Designing a minibinder against an IrrE N-terminal-like domain

How does a small protein hold on to a surface that is partly greasy and partly polar? Our target, a bacterial IrrE N-terminal-like domain-containing protein, offers hydrophobic strands bordered by charged side chains and loops. A binder has to cover the hydrocarbon while paying back any polar group it takes out of water. Every structure and binding effect here is computed, and none is measured.

The target sequence is: MAKRLTMRAVDYARKLFQYIPMDTPPVRLTPLLEKFDIKLYYEDFRSIDGIAIKSPKVSVIVVNKNLPLTRQRFTIAHEFGHLIMPHKSDFYVCYPGRNKLMERDANKFAAEILMPQPIMALLWDKYESNYQNRVDVIAGILKVSKSALRARIRELRLK

The starting binder, 63 residues long, is: MFRFRFGDDDGDDDEQYRIVLLILRVLVKIFSRNSGKFDPDVREEFESIIQQLKEAVNELRNR

Predicted complex (target, then binder):
């Protein structure tokens, strides 16, 4: 296995929970990015979802403006993970097809940011009686895809 | 000064070239639209990033 982060990806995300109101979903990405001086741009891409760029004084996320909102939000959180979690270089670019371990960790980071366990626990309990629509309702509240939410439910072992 | 870094993959050089070129084009567009709003040190660093990507494009083209 390639060199690993000094902490787990989920731990880096959970350190940011102090900046995320847990009683007012969805998680708002823009204020979070602004706290870290990360510039966010929306641009046309034909084949990729987004990129992250890091240098000593500049951090940028560019997201494909043609994606559905839920995919834009996941992409932004994913690229944010690349910018928060440690890298060996003070200048780097993250794009699709990069190191598979880093992509997996960025996905884990994104899931934690967009679907924090405290918010998930509250929403899962709140909508216990919505048997047929529970996932649809919660995915809508969190502004995530149903597939991402289903994966998160399994990961957190919510019953 | 700054070291250019793309993924750890030793894969397809043609794909790396196309991706780096795409990134360069996008950043030039963003810079063109926004440079007047940047603080001077941010503008300078943005220019440095663009220059490093131009150099990377040339390096990949020559492989």
């Amino acid at each position: 296995m390639a060199k690993r982060l000094t902490m787990r990806a989920v731990d880096y995300a959970r350190k940011l929970f102090q900046y995320i109101p847990m009683d007012t979903p969805p998680v708002r990405l823009t204020p979070l990015l602004e706290k870290f001086d990360i510039k966010l741009y929306y641009e046309d891409f034909r084949s990729i979802d987004g990129i992250a760029i890091k240098s000593p004084k500049v951090s940028v996320i560019v997201v494909n403006k043609n994606l559905p909102l839920t995919r834009q939000r996941f992409t932004i959180a994913h690229e944010f993970g690349h910018l928060i979690m440690p890298h060996k270089s003070d200048f780097y670019v993250c794009y699709p097809g990069r190191n598979k371990l880093m992509e997996r960790d960025a996905n884990k980071f994104a899931a934690e940011i967009l679907m924090p366990q405290p918010i998930m626990a509250l929403l899962w309990d709140k909508y216990e009686s919505n048997y047929q629509n529970r996932v649809d309702v919660i995915a809508g509240i969190l502004k995530v895809s149903k597939s991402a939410l289903r994966a998160r439910i399994r990961e957190l072992r919510l019953k | 000064m700054f070291r250019f870094r793309f993924g750890d993959d030793d894969g397809d050089d043609d794909e790396q070239y196309r991706i780096v070129l795409l990134i360069l084009r996008v950043l030039v567009k963003i810079f063109s639209r926004n440079s007047g709003k940047f603080d001077p040190d941010v503008r300078e660093e943005f220019e440095s990033i663009i220059q490093q990507l131009k150099e990377a494009v040339n390096e990949l083209r020559n492989r």

The binder meets the target with a short strand and two helices. Each design is compared with the best one so far, which we call the template.

We begin with F2Q, in the binder's opening loop, where phenylalanine rests against target F91. The swap is expected to leave binding about as it is. Glutamine only grazes target S89 and D90, so the aromatic contact seems to be worth little. The template stays.

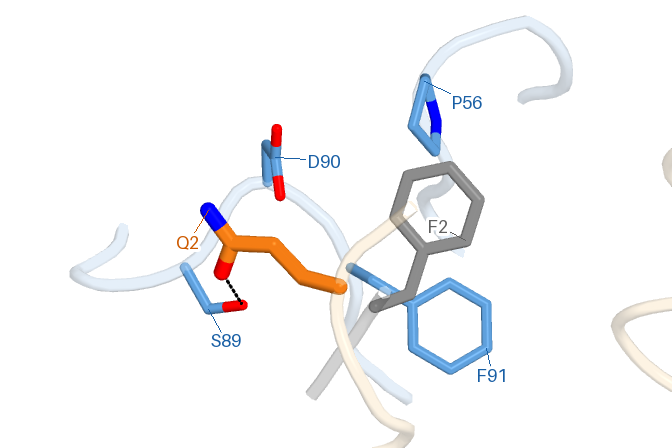
F2Q near target S89, D90 and F91, with the old side chain gray, the new one orange and target residues blue. Throughout, dashed lines are the polar contacts of just the one model drawn; the text counts only contacts that most of the models share.

Next come R5A and E45R together. On the binder's strand, R5 lies against target Y92 and makes a backbone hydrogen bond with V93. On its second helix, E45 hydrogen-bonds to target S55 and the K57 backbone, and touches V58. Introduced into this binder, the pair is a predicted setback. The model cannot place the variant reliably, so we have no new contacts to read. Arginine beside target K57 may be repelled, but either swap could be responsible, and we drop both.

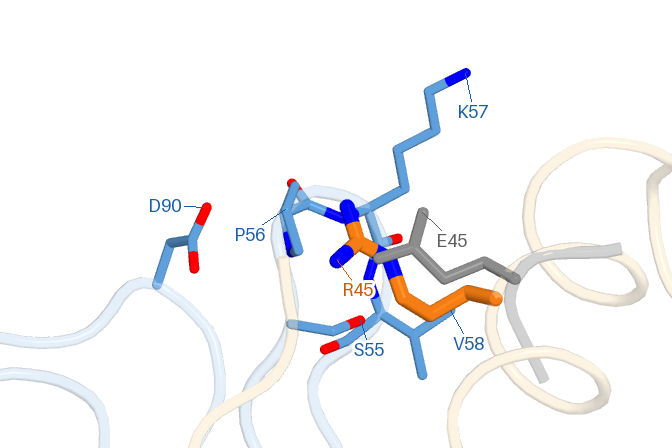
E45R near target S55, K57 and V58, with the variant laid onto the earlier design's pose.

Now take F6W with R33W. The strand's F6 sits against target Y95, and R33, on the first helix, forms a salt bridge with target E43. This pair raises a flag for a large predicted loss of affinity. Again the binder's placement is uncertain. Tryptophan cannot replace a salt bridge and may be too bulky at either site, though we cannot divide the blame. Neither swap is kept.

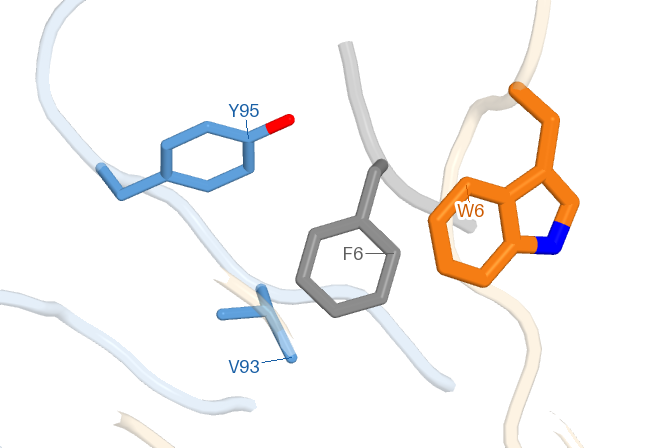
F6W near target V93 and Y95, with the variant laid onto the earlier design's pose.

G7S changes a strand glycine that just brushes target R98 and N99. With this swap, the modelled complex seems more tightly bound. Serine finds no lasting partner, so contacts don't explain the gain. Perhaps it steadies the strand, being less flexible than glycine. This design becomes the template.

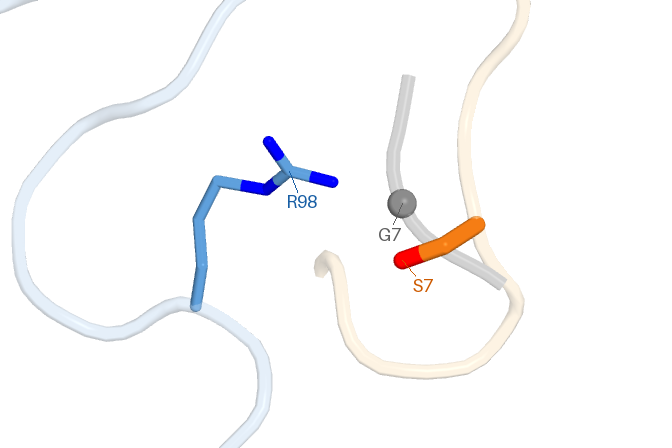
G7S near target R98, with the old binder laid onto the new pose.

Then we try R5Y, where the template's arginine now has only slight contact with target F91. The prediction is that this variant will probably lose affinity. Tyrosine settles against target H87, Y92, C94 and M102, but the binder shifts and its F2 leaves target P56. The rearrangement may cost more than the ring earns here. We keep arginine.

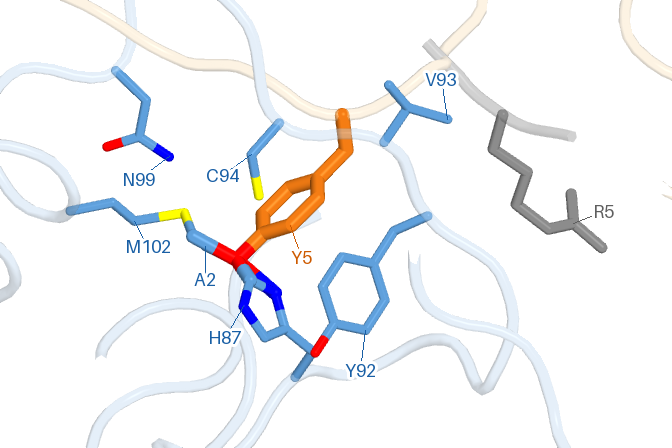
R5Y among target H87, Y92, C94 and M102, with the old binder laid onto the new pose.

L22D puts a charge on the first helix, where leucine lies against target F45 and I48. It is expected to improve binding greatly. Aspartate still touches target F45, adds R46, and hydrogen-bonds to the backbone of R46 and S47 and to the S47 side chain. The binder moves, bringing its I23 onto target I48, while its F2 and F4 lose target P56 and F91. The likely lesson is that this loop offers hydrogen-bond donors that leucine cannot use, and a neighbor can cover the greasy spot instead. D22 joins the template.

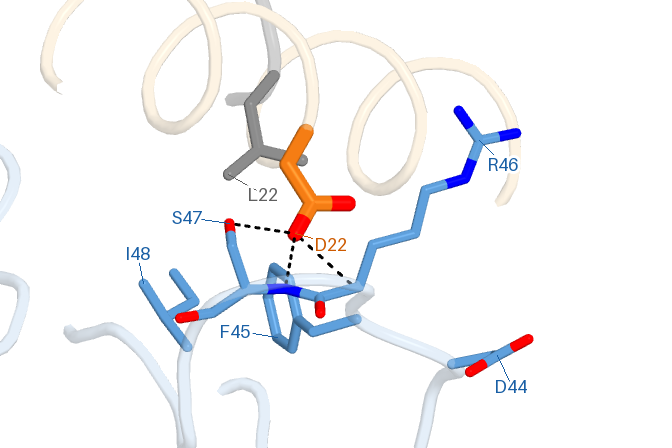
L22D beside target F45, R46, S47 and I48.

F4L and F46W arrive together. The strand's F4 contacts target V93, and the second helix's F46 contacts target V58. In this binder, the pair is a predicted improvement. Leucine reaches target F91 as well as V93, while tryptophan stays on V58. A better hydrophobic fit is plausible, although neither swap is tested alone. Both go forward.

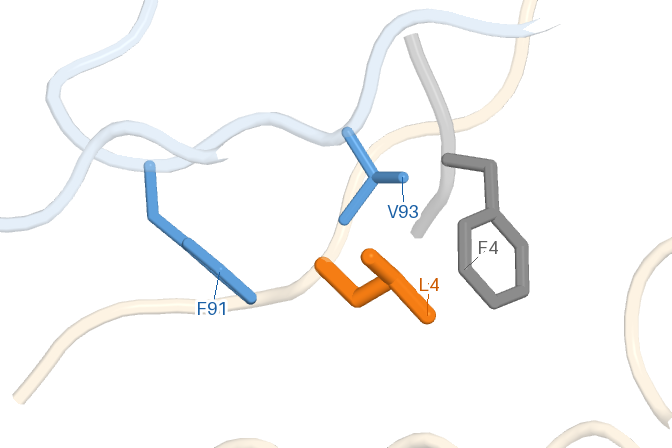
F4L beside target F91 and V93, with the old binder laid onto the new pose.

We return to R5Y on this template, where arginine skims target S89, F91, Y92 and V93. This time the flag is for little predicted change in affinity. Tyrosine touches the same four target residues as before, and also hydrogen-bonds to H87 and the V93 backbone. The binder's M1, F2 and R3 gain contacts too. Why all this brings no benefit is unclear, and the template stands.

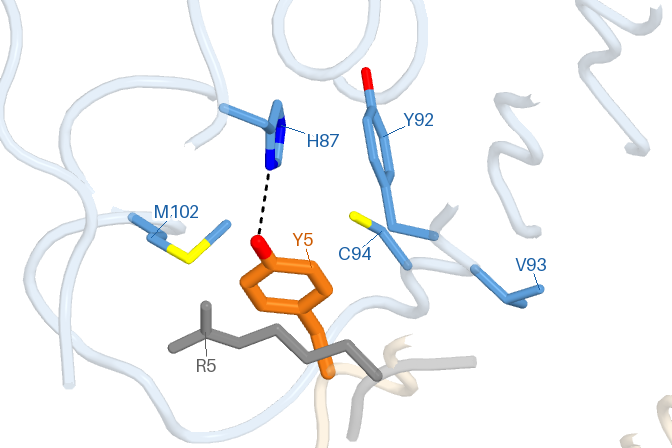
R5Y among target H87, Y92, V93, C94 and M102, with the old binder laid onto the new pose.

Now R5Y comes with R3V, D8G and A56E. The strand's R3 grazes target F91, and R5 has the same light contacts as a moment ago. Neither D8, in the following loop, nor A56, on the second helix, has a steady partner. With these four swaps, the modelled complex seems more tightly bound.

The binder repositions. Its V3 and Y5 pair backbone to backbone with target K54 and A52, valine touches target S89, and the tyrosine ring meets target A52, H82 and C94. Binder G8 and E56 make only glancing contacts. Elsewhere, binder M1, F2 and L4 gain target Y92, I53 and I51, respectively, while a few contacts go, including binder I19 with target Y95. The new strand pairing may explain the gain, and valine suits a strand, but no single swap can claim the credit. All four enter the template.

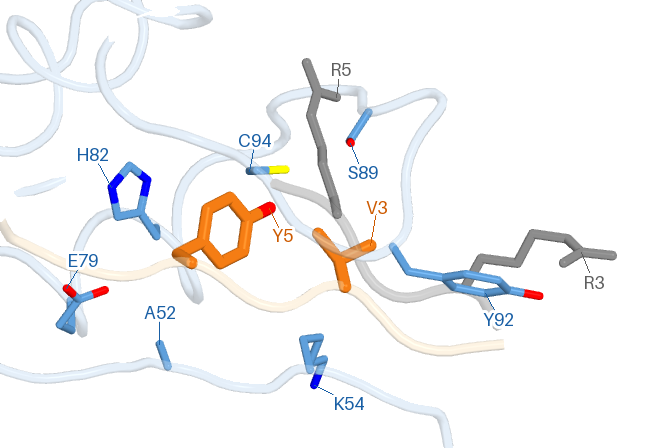
R5Y and R3V near target A52, K54, H82, S89 and C94, with the old binder laid onto the new pose.

D9E lengthens a binder loop residue that has no steady hold on the target. The variant is predicted to keep roughly the template's affinity. Glutamate finds no partner either, presumably leaving the same charge in water. We stay with aspartate.

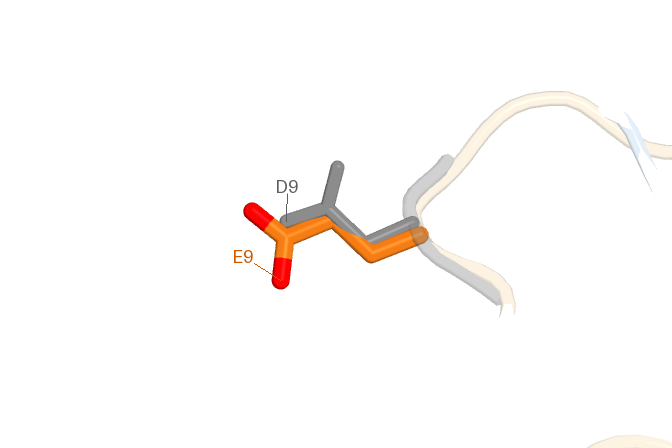
D9E, with no target residue close enough to be drawn.

The next design combines S7K, F38V, D41L and E45L. In the current pose, binder S7 hydrogen-bonds to target E79 and pairs with the backbone of D49 and G50. The binder's loop residue F38 grazes target Y41. On the second helix, D41 forms a salt bridge with target K57, and E45 still bonds to target S55 and the K57 backbone. The combination is expected to weaken binding severely.

Binder K7 and V38 have no steady contacts, L41 merely leans on target K57, and L45 meets target F91 as the pose shifts. Losing the hydrogen bonds at binder positions 7 and 45 is a likely cause, though the swaps are not separated. We discard the set.

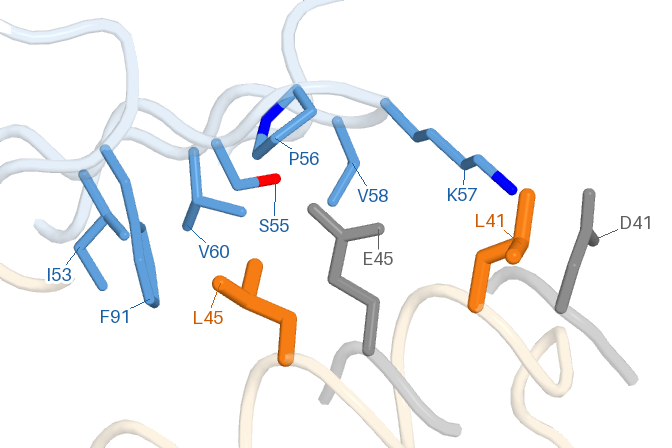
E45L and D41L near target S55, K57, V58 and F91.

K29R alters a first-helix lysine that lies against target E43 and forms a salt bridge with it. In this binder, it is predicted to be a neutral change. Arginine keeps the bridge, though binder R25 loses its bond to the target D44 backbone. Either positive side chain appears to serve, and lysine stays.

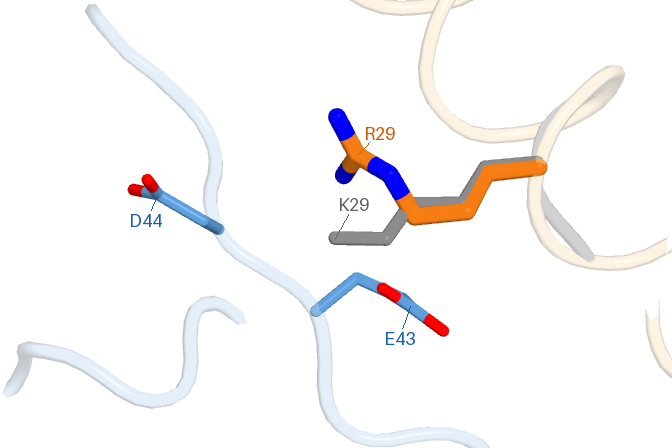
K29R beside target E43 and D44.

R33K makes the reverse exchange one helical turn along, where arginine also pairs with target E43. The flag here is for essentially unchanged predicted affinity. Lysine preserves the salt bridge, again suggesting that charge matters more than shape. The template keeps arginine.

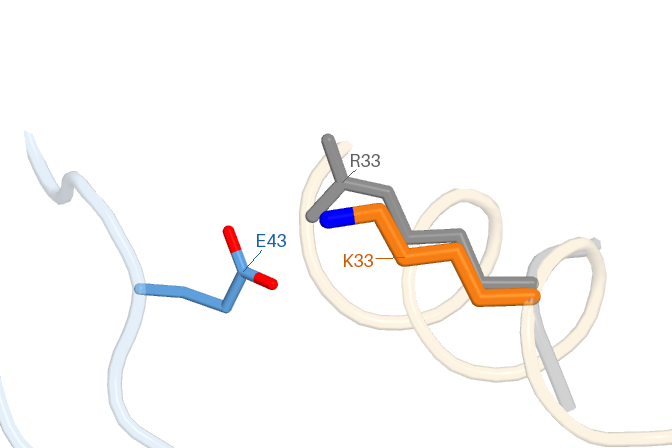
R33K beside target E43.

D41E extends the binder aspartate that forms a salt bridge with target K57. With it, the modelled complex seems about as tightly bound. Glutamate touches the lysine but loses the bridge, which may therefore be worth little. We do not adopt it.

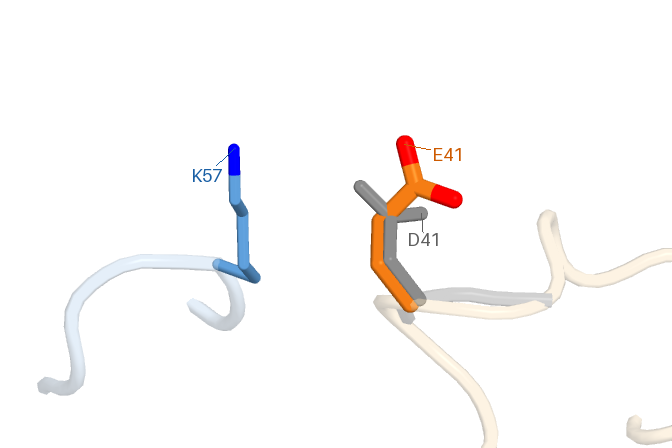
D41E beside target K57.

D41N removes the charge from that same partner of target K57. This variant should, by prediction, keep about the template's affinity. Asparagine also touches the lysine without a bridge, supporting the idea that this ion pair is dispensable. Aspartate remains.

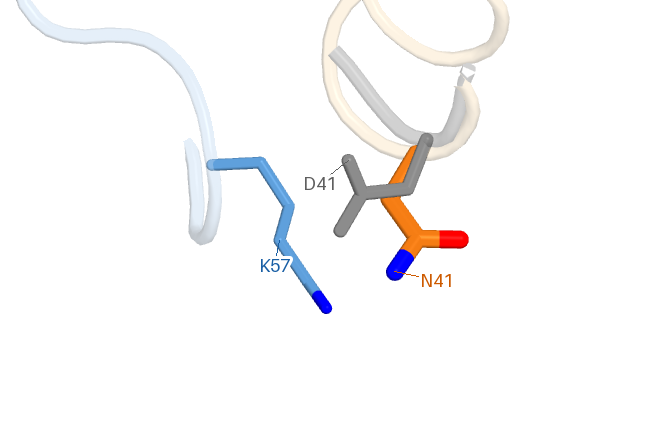
D41N beside target K57.

E56L replaces a second-helix glutamate at the fringe of target V93 and Y95. It is expected to leave binding much as it is. Leucine is just as peripheral, probably too distant to bury much surface, and binder M1 and L4 lose target Y92 and I51. The template is unchanged.

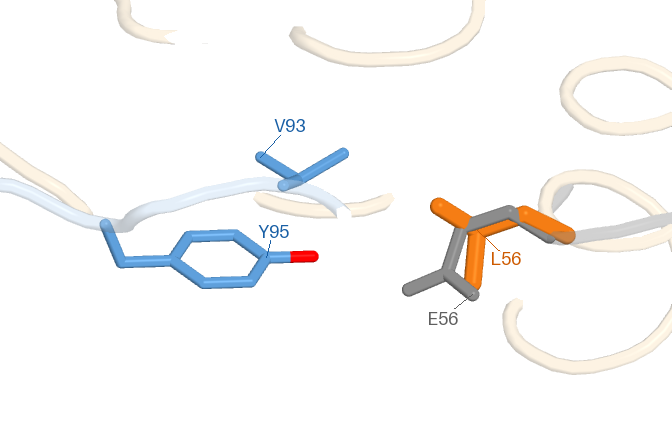
E56L near target V93 and Y95.

Q52K changes a glutamine on the same helix that rests on target Y92. Introduced here, it is a neutral change in the prediction. Lysine rests on the same residue, suggesting that either long side chain can supply the contact. We keep glutamine.

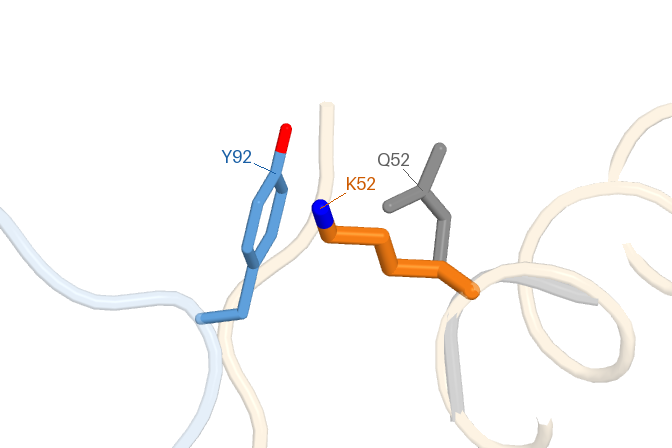
Q52K beside target Y92.

Our best design overall thus carries R3V, F4L, R5Y, G7S, D8G, L22D, F46W and A56E. It is predicted to bind far better than the start, with a confidently modelled interface.

Its sequence is: MFVLYFSGDDGDDDEQYRIVLDILRVLVKIFSRNSGKFDPDVREEWESIIQQLKEEVNELRNR

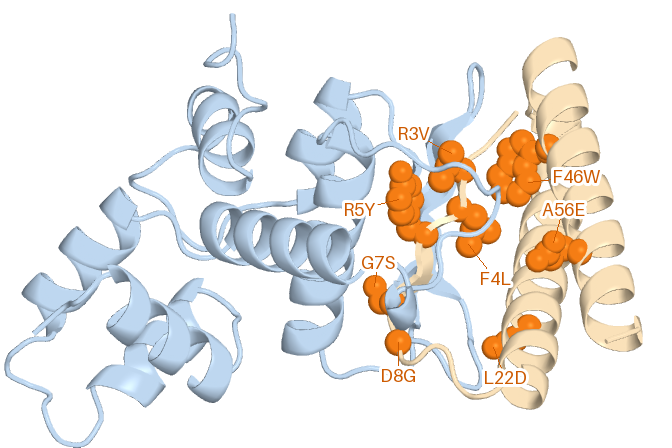
The whole final complex, with the target pale blue, the binder pale orange and the side chains that differ from the start as orange spheres.

So what does this target want? The predictions favor a binder strand, positions 3 to 7, that pairs with the target backbone at D49 to K54 on one side and Y92 to C94 on the other. Hydrophobic or aromatic side chains fill binder positions 3 to 6, and a small serine at 7 bonds to target E79. Tyrosine at 5 is part of a predicted gain only alongside other swaps.

On the helices, the predictions favor aspartate at binder position 22, the largest gain from a single swap, facing the target loop at R46 and S47. Hydrophobic residues at binder positions 19, 23, 26, 27, 30, 46 and 49 cover target F45, I48, I51, I53, V58 and V62. Either lysine or arginine serves at binder positions 29 and 33, opposite target E43, and glutamate at 45 bonds to target S55 and K57.

Binder positions 9, 41, 52 and 56 tolerate the single swaps tried. What the predictions disfavor, with the caution that these swaps came in groups, is lysine at binder position 7, arginine or leucine at 45, and tryptophan at 6 and 33 together.